# Designing a nanobody against a ribosomal protein acetyltransferase

The target was ribosomal-protein-S18p-alanine acetyltransferase from uncultured *Candidatus* Thioglobus sp.

Target sequence: MAIKFRKATDDDINALHQLDQLSDSEHHWKLDFFSKNKILLAVIDREIAGFLAYQLSDVVEILRISTHPVFHRQGVASALIEQLKQHTLPIWLEVRAGNGRAYGLYKKLNFKETGIRKKYYSDGEDAKIMLFK

Starting nanobody, numbered sequentially along its chain: QVKLEESGGGLVQAGGSLRLSCAASGSISGINSMGWFRQAPGKEREFVADIRTRSGITYYADSVKGRFTIYRDNYKNTVYLQMNSLKPEDTAVYYCNAREILLQEDYWGQGTQVTVSS

In silico complex, binder last:
Amino acid sequence: MAIKFRKATDDDINALHQLDQLSDSEHHWKLDFFSKNKILLAVIDREIAGFLAYQLSDVVEILRISTHPVFHRQGVASALIEQLKQHTLPIWLEVRAGNGRAYGLYKKLNFKETGIRKKYYSDGEDAKIMLFK
Amino acid sequence: QVKLEESGGGLVQAGGSLRLSCAASGSISGINSMGWFRQAPGKEREFVADIRTRSGITYYADSVKGRFTIYRDNYKNTVYLQMNSLKPEDTAVYYCNAREILLQEDYWGQGTQVTVSS
Repeated sequence: MAIKFRKATDDDINALHQLDQLSDSEHHWKLDFFSKNKILLAVIDREIAGFLAYQLSDVVEILRISTHPVFHRQGVASALIEQLKQHTLPIWLEVRAGNGRAYGLYKKLNFKETGIRKKYYSDGEDAKIMLFK
Repeated sequence: QVKLEESGGGLVQAGGSLRLSCAASGSISGINSMGWFRQAPGKEREFVADIRTRSGITYYADSVKGRFTIYRDNYKNTVYLQMNSLKPEDTAVYYCNAREILLQEDYWGQGTQVTVSS
């Protein structure tokens, strides 16, 4: 199965919101957050398999990655993150300290832990700050 | 270097409102988030709210959701915390925080006292 990439447009906003509702996230994005940010889509067989929301400045900030449950464990998240390396900028993100799966993925992609933000999430969980240079 | 100046604290009766301000100055172009933490006597500093400077995404501690609103002005130098429906347990010193990811720096204000009387 080939993963294809494209930028999201306004026509995708409702589909992205629905996909986000299927994610394991405790905090789902409101519709307007999808329109305010850059969003890269991963497409498999004409289906949106996942998305990566981000912002650009002197760094790339990953804001959210979601993969449709049907496409889990097919390298969708990894492929989306690899596309961001085309900007040739440092990439940073925050991940829940207890999310070992995501942490392991970022380590495999050569992100390094550069800090911790204590009690950052609403349930009191710490966030780990990770940076790819 | 980044300097942060808080203002807007004070004494208020339970149920009242206050607005805190944090003005950032200095080398601010690399700041990725700004927000507020608080520390009550005998307790650890705890997260209250923050805002991502580029995306505008906000985060809130459960204890303040629905009562507090964080926002910044259009020119990115000042962050505000609107605190409504204040409770005695909100009594604390409130610290502005700014984070610069590339330099791995946290910047802190001197704090502003908020006291909520019953």

All structures and binding outcomes here are computational predictions, and none comes from an assay.

## CDR2 and CDR3

Round 1. With phenylalanine in place of the binder's Ile57 and leucine in place of its Arg99, the target was predicted to be bound better than by the starting design. In CDR2, Phe57 kept contact with target Phe33 and Leu63, exchanging Trp29 for Asn37. In CDR3, Arg99 had sat against the target's like-charged Arg117, whereas Leu99 lay against target Trp92 and Ile129. Relief of that repulsion may have helped, though neither swap was tried alone. Both entered the running best.

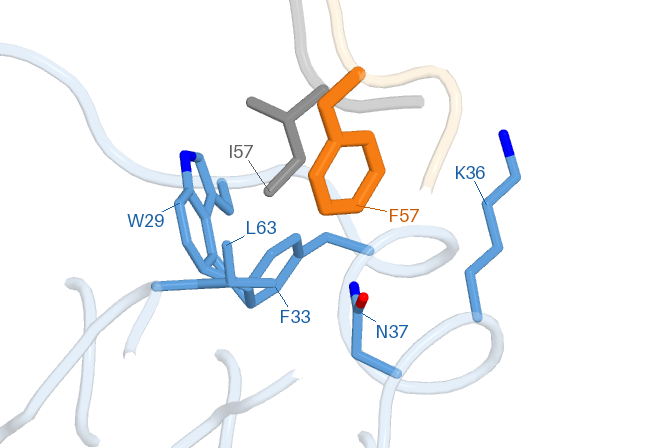
Phenylalanine in place of Ile57 near target Trp29, Phe33, Asn37 and Leu63, with the old side chain gray, the new one orange and target residues blue. The close-ups each come from a single predicted structure, whose polar contacts are dashed; the text goes by what most predictions agree on, which may be fewer bonds.

Round 2. The computed consequence of tyrosine in place of Arg52 and histidine in place of Arg54 was greatly weakened binding. These CDR2 arginines had formed salt bridges with the target, Arg52 to Glu61 and Glu94, and Arg54 to Asp58. The variant could not be placed reliably, plausibly because it had lost positive charge facing an acidic patch.

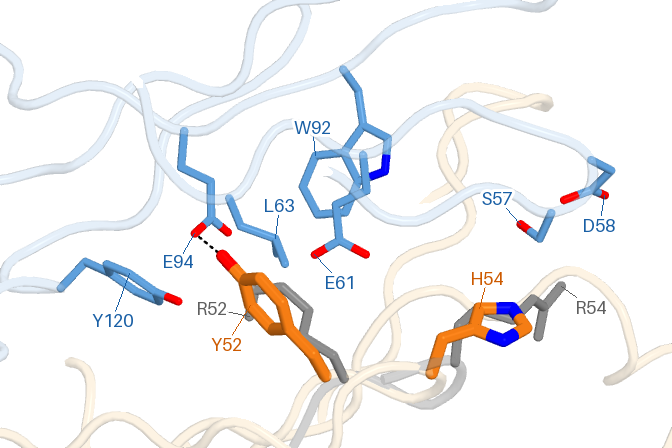
Tyrosine in place of Arg52 and histidine in place of Arg54, with target Asp58, Glu61 and Glu94.

Round 3. Alanine in place of Gln104 outperformed the running best in predicted binding and was kept. The CDR3 glutamine had rested on target Thr114 and Leu131, while alanine only grazed Thr114. Binder Ser33 also lost a hydrogen bond to target Arg117. These reduced contacts did not explain the gain.

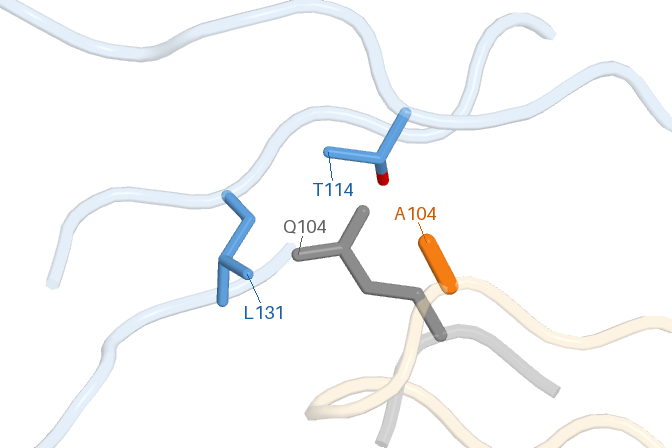
Alanine in place of Gln104, with target Thr114 and Leu131.

Round 4. Carrying asparagine in place of Arg52 and proline in place of Ala104, the binder fell far below the running best in predicted binding. No dependable bound arrangement emerged. Short, neutral asparagine could not reproduce the salt bridges to target Glu61 and Glu94, but proline may also have distorted CDR3.

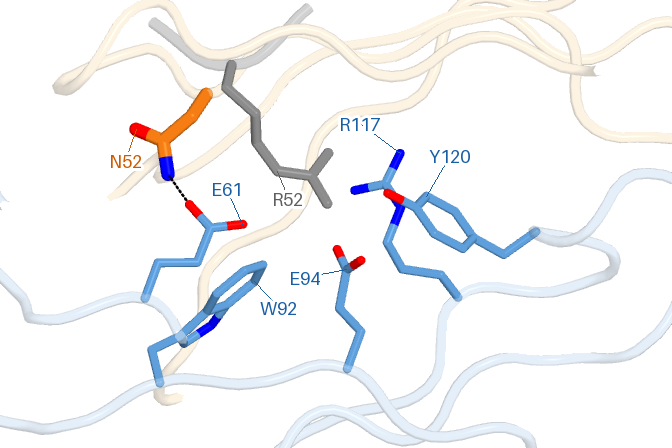
Asparagine in place of Arg52, with target Glu61, Trp92, Glu94 and Arg117.

## Around target Trp92

Round 5. Introduced into the running best, valine in place of Ser33 tightened modelled binding and was carried forward. This CDR1 serine had only brushed target Arg117. Valine settled against target Trp92, which binder Arg52 ceased to touch, and binder Asp50 gained a hydrogen bond to target Tyr120. A compact hydrophobic group probably suited the broad tryptophan ring better than a hydroxyl did.

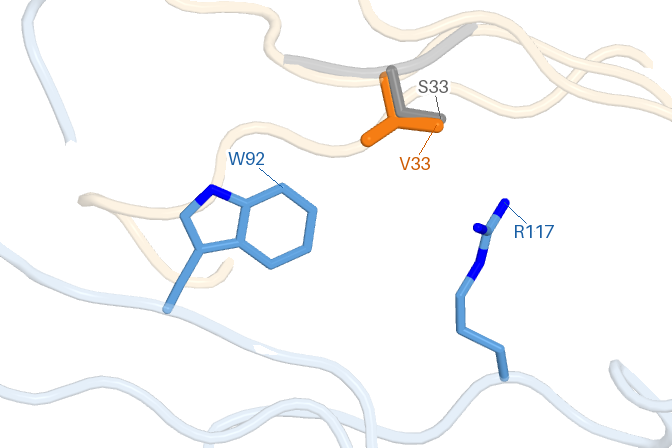
Valine in place of Ser33, with target Trp92 and Arg117.

Round 6. Valine in place of Leu99 and tyrosine in place of Ile101, both in CDR3, strongly disfavored predicted binding. Leu99 had lain against target Arg117 and Ile129, and Ile101 against target Trp92. The variant's position was uncertain. Shortening one side chain while enlarging the other may have spoiled a close fit.

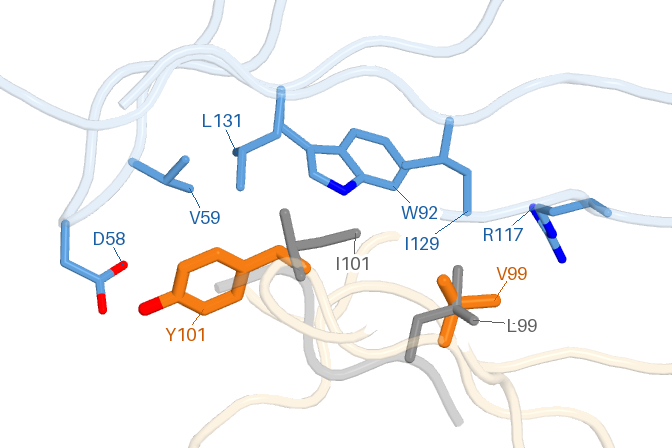
Valine in place of Leu99 and tyrosine in place of Ile101, with target Trp92, Arg117 and Ile129.

## The target's acidic patch

Round 7. With aspartate in place of Ser55, the target was expected to be bound far worse than by the running best. Both residues touched target Gln55, but hydrogen bonds elsewhere disappeared, from binder Phe47 to the backbone of target Lys119 and from binder Asp50 to target Tyr120. A negative charge on a loop facing target Asp58 and Glu61 may have been repelled, shifting the binder.

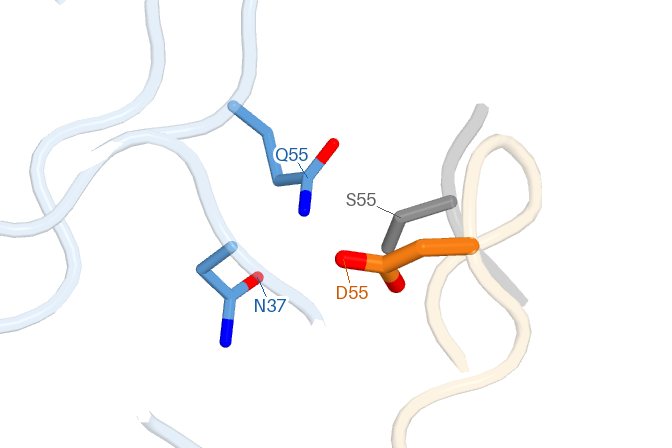
Aspartate in place of Ser55, with target Asn37 and Gln55.

Round 8. Tyrosine in place of Arg52 and glutamine in place of Leu102 sharply weakened predicted binding. Arg52 had paired with the target's two glutamates, while Leu102 in CDR3 had covered target Val59 and Pro90. The model found no trustworthy placement, and either the lost charge or the lost hydrophobic surface could have been responsible.

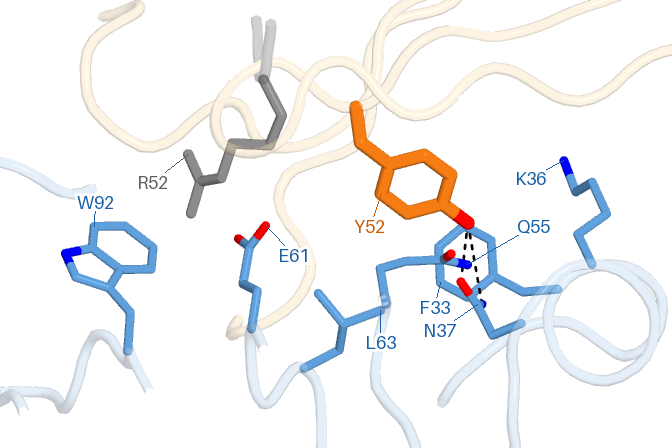
Tyrosine in place of Arg52, with target Glu61, Leu63 and Trp92.

## Target Trp92 and Arg117

Round 9. Leucine in place of Ile101 ranked far below the running best in computed binding. Both isomers contacted target Trp92. However, binder Leu99 left target Arg117, and binder Leu102 traded target Val59 for Leu131. Isoleucine branches closer to the backbone, and that shape may have helped position its CDR3 neighbors.

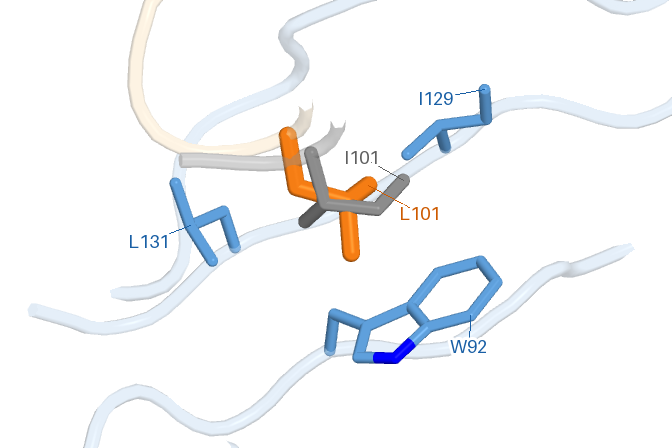
Leucine in place of Ile101, with target Trp92, Ile129 and Leu131.

Round 10. The binder carrying aspartate in place of Leu99 underperformed the running best in predicted binding. Leucine's packing against target Arg117 and Ile129 gave way to a salt bridge with Arg117. Meanwhile, binder Asp50 lost its own bridge to that arginine, and binder Phe37 lost contact with it. The new charge apparently displaced an existing partner at the cost of hydrophobic contact.

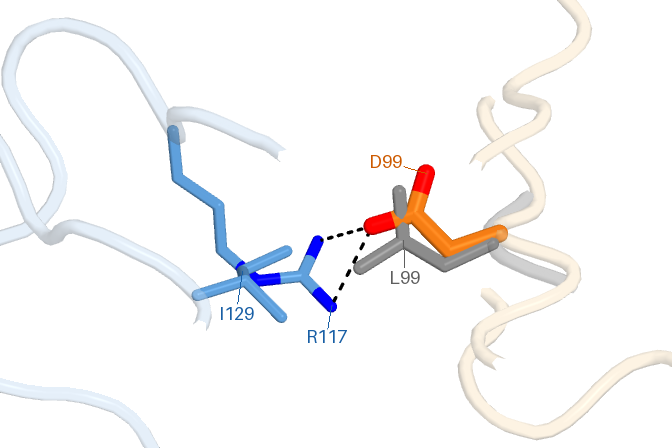
Aspartate in place of Leu99, with target Arg117 and Ile129.

Round 11. Built into the running best, methionine in place of Val33 and histidine in place of Arg54 greatly loosened modelled binding. Methionine retained target Trp92 and also reached Arg117. Histidine still touched target Ser57 but lacked the salt bridge to Asp58, and binder Phe47 lost its backbone bond to target Lys119. Missing charge or added bulk could each have contributed.

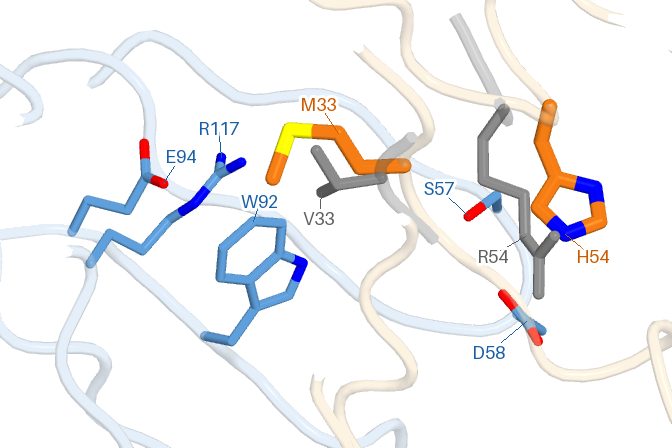
Methionine in place of Val33 and histidine in place of Arg54, with target Ser57, Asp58, Trp92 and Arg117.

Round 12. Valine in place of Asp50, in CDR2, heavily disfavored predicted binding. Aspartate had made a salt bridge with target Arg117 and a hydrogen bond with target Tyr120, whereas valine scarcely reached the tyrosine. Those polar bonds seemed to outweigh any repulsion from nearby target Glu94. A new salt bridge between binder Glu44 and target Lys119 did not compensate.

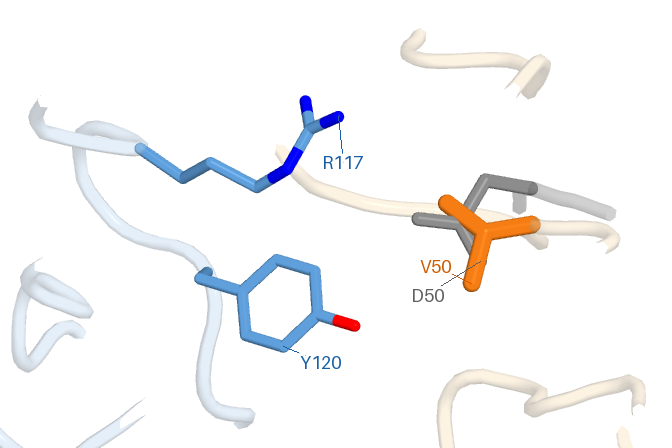
Valine in place of Asp50, with target Arg117 and Tyr120.

## The CDR2 tip

Round 13. With tyrosine in place of Ser55 and leucine in place of Phe57, the target was predicted to be bound better than by the running best, and both swaps were retained. Tyr55 kept serine's contact with target Gln55, and also leaned on and hydrogen-bonded to target Glu61. Leu57 held target Leu63 but gave up Phe33 and Asn37. A long, neutral hydrogen-bond donor plausibly suited the acidic surface that aspartate had not, although its effect was not separated from leucine's.

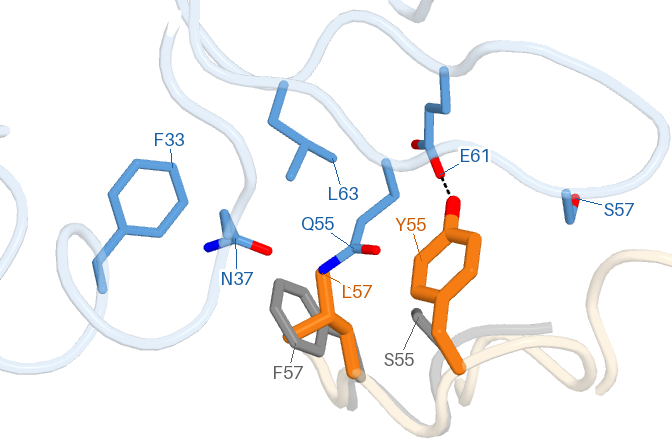
Tyrosine in place of Ser55 and leucine in place of Phe57, with target Phe33, Asn37, Gln55, Glu61 and Leu63.

## CDR3 and the central CDR2 arginine

Round 14. The computed result of leucine in place of Ile101 and asparagine in place of Ala104 was much weaker binding. Leucine still met target Trp92, and asparagine added a hydrogen bond to the backbone of target Thr114. Leu101 alone had already fared poorly, so it may have accounted for the decline.

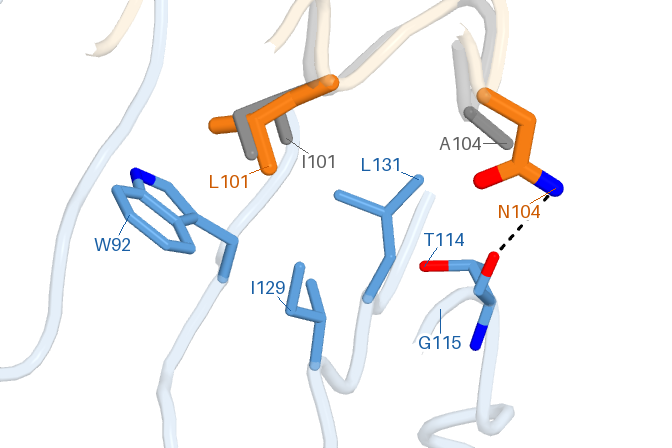
Leucine in place of Ile101 and asparagine in place of Ala104, with target Trp92 and Thr114.

Round 15. Tryptophan in place of Leu102 and serine in place of Ala104 trailed the running best by a wide margin in predicted binding. Tryptophan kept target Val59 and Pro90 and extended to Lys133, while serine bonded to the backbone of target Thr114. Yet binder Phe47 lost its backbone bond to target Lys119, and binder Arg52 no longer packed against target Glu61. The local additions may have unseated the wider interface.

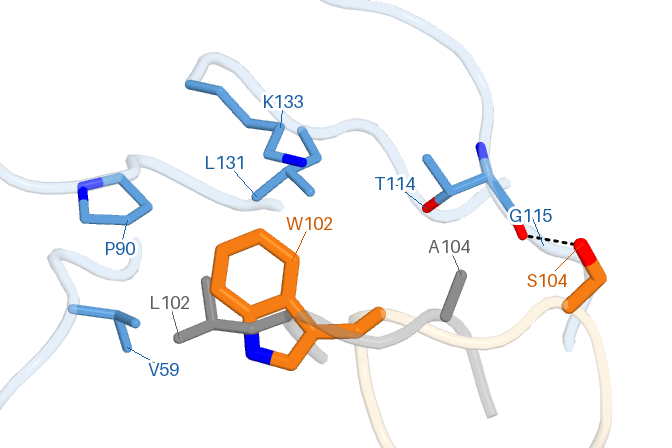
Tryptophan in place of Leu102 and serine in place of Ala104, with target Val59, Pro90, Thr114 and Lys133.

Round 16. Bearing histidine in place of Arg52 and glutamine in place of Leu99, the binder fell far short of the running best in modelled binding. Arg52 had bridged target Glu61 and Glu94, and Leu99 had rested on target Arg117. No reliable complex was obtained. Histidine, shorter and mostly uncharged, was probably a poor substitute for arginine, though glutamine may have shared the blame.

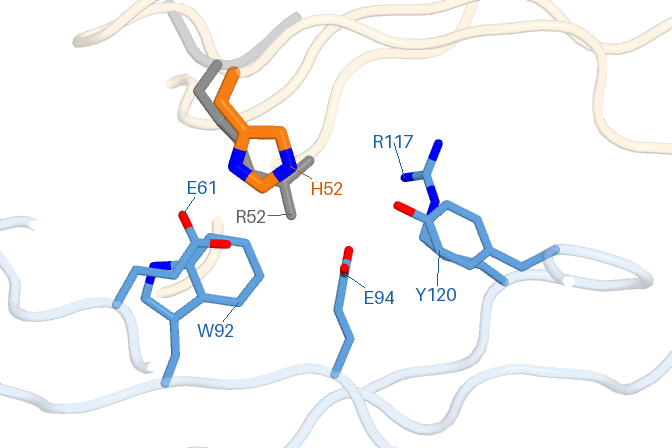
Histidine in place of Arg52, with target Glu61, Trp92, Glu94 and Arg117.

## What the target wants from a binder

The best design came from round 13 and carried Val33, Tyr55, Leu57, Leu99 and Ala104. Its interface was modelled with confidence, and its predicted binding far exceeded that of the start.

Final sequence: QVKLEESGGGLVQAGGSLRLSCAASGSISGINVMGWFRQAPGKEREFVADIRTRYGLTYYADSVKGRFTIYRDNYKNTVYLQMNSLKPEDTAVYYCNALEILLAEDYWGQGTQVTVSS

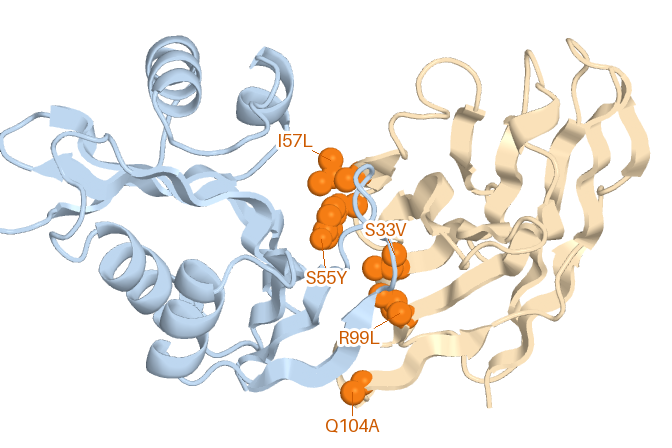
The final complex, with the target pale blue, the binder pale orange and side chains that differ from the start as orange spheres.

The predictions favored matched charges in CDR2: Asp50 for target Arg117 and Tyr120, Arg52 for target Glu61 and Glu94, and Arg54 for target Asp58. Every variant lacking either arginine fared far worse, although each also carried another swap. At the loop's tip, they favored tyrosine at 55 beside target Glu61, together with leucine at 57 on target Leu63.

They also favored aliphatic side chains of particular shapes: Val33 and Ile101 on target Trp92, Leu99 against target Arg117, and Leu102 over target Val59 and Pro90. Alanine was preferred to glutamine at 104, and framework Phe47 held target Lys119 and Tyr120.

The swaps to avoid, on these predictions, were aspartate at 55 or 99, valine at 50 and leucine at 101. A new salt bridge or hydrogen bond was no guarantee of improvement, especially when established contacts were lost elsewhere.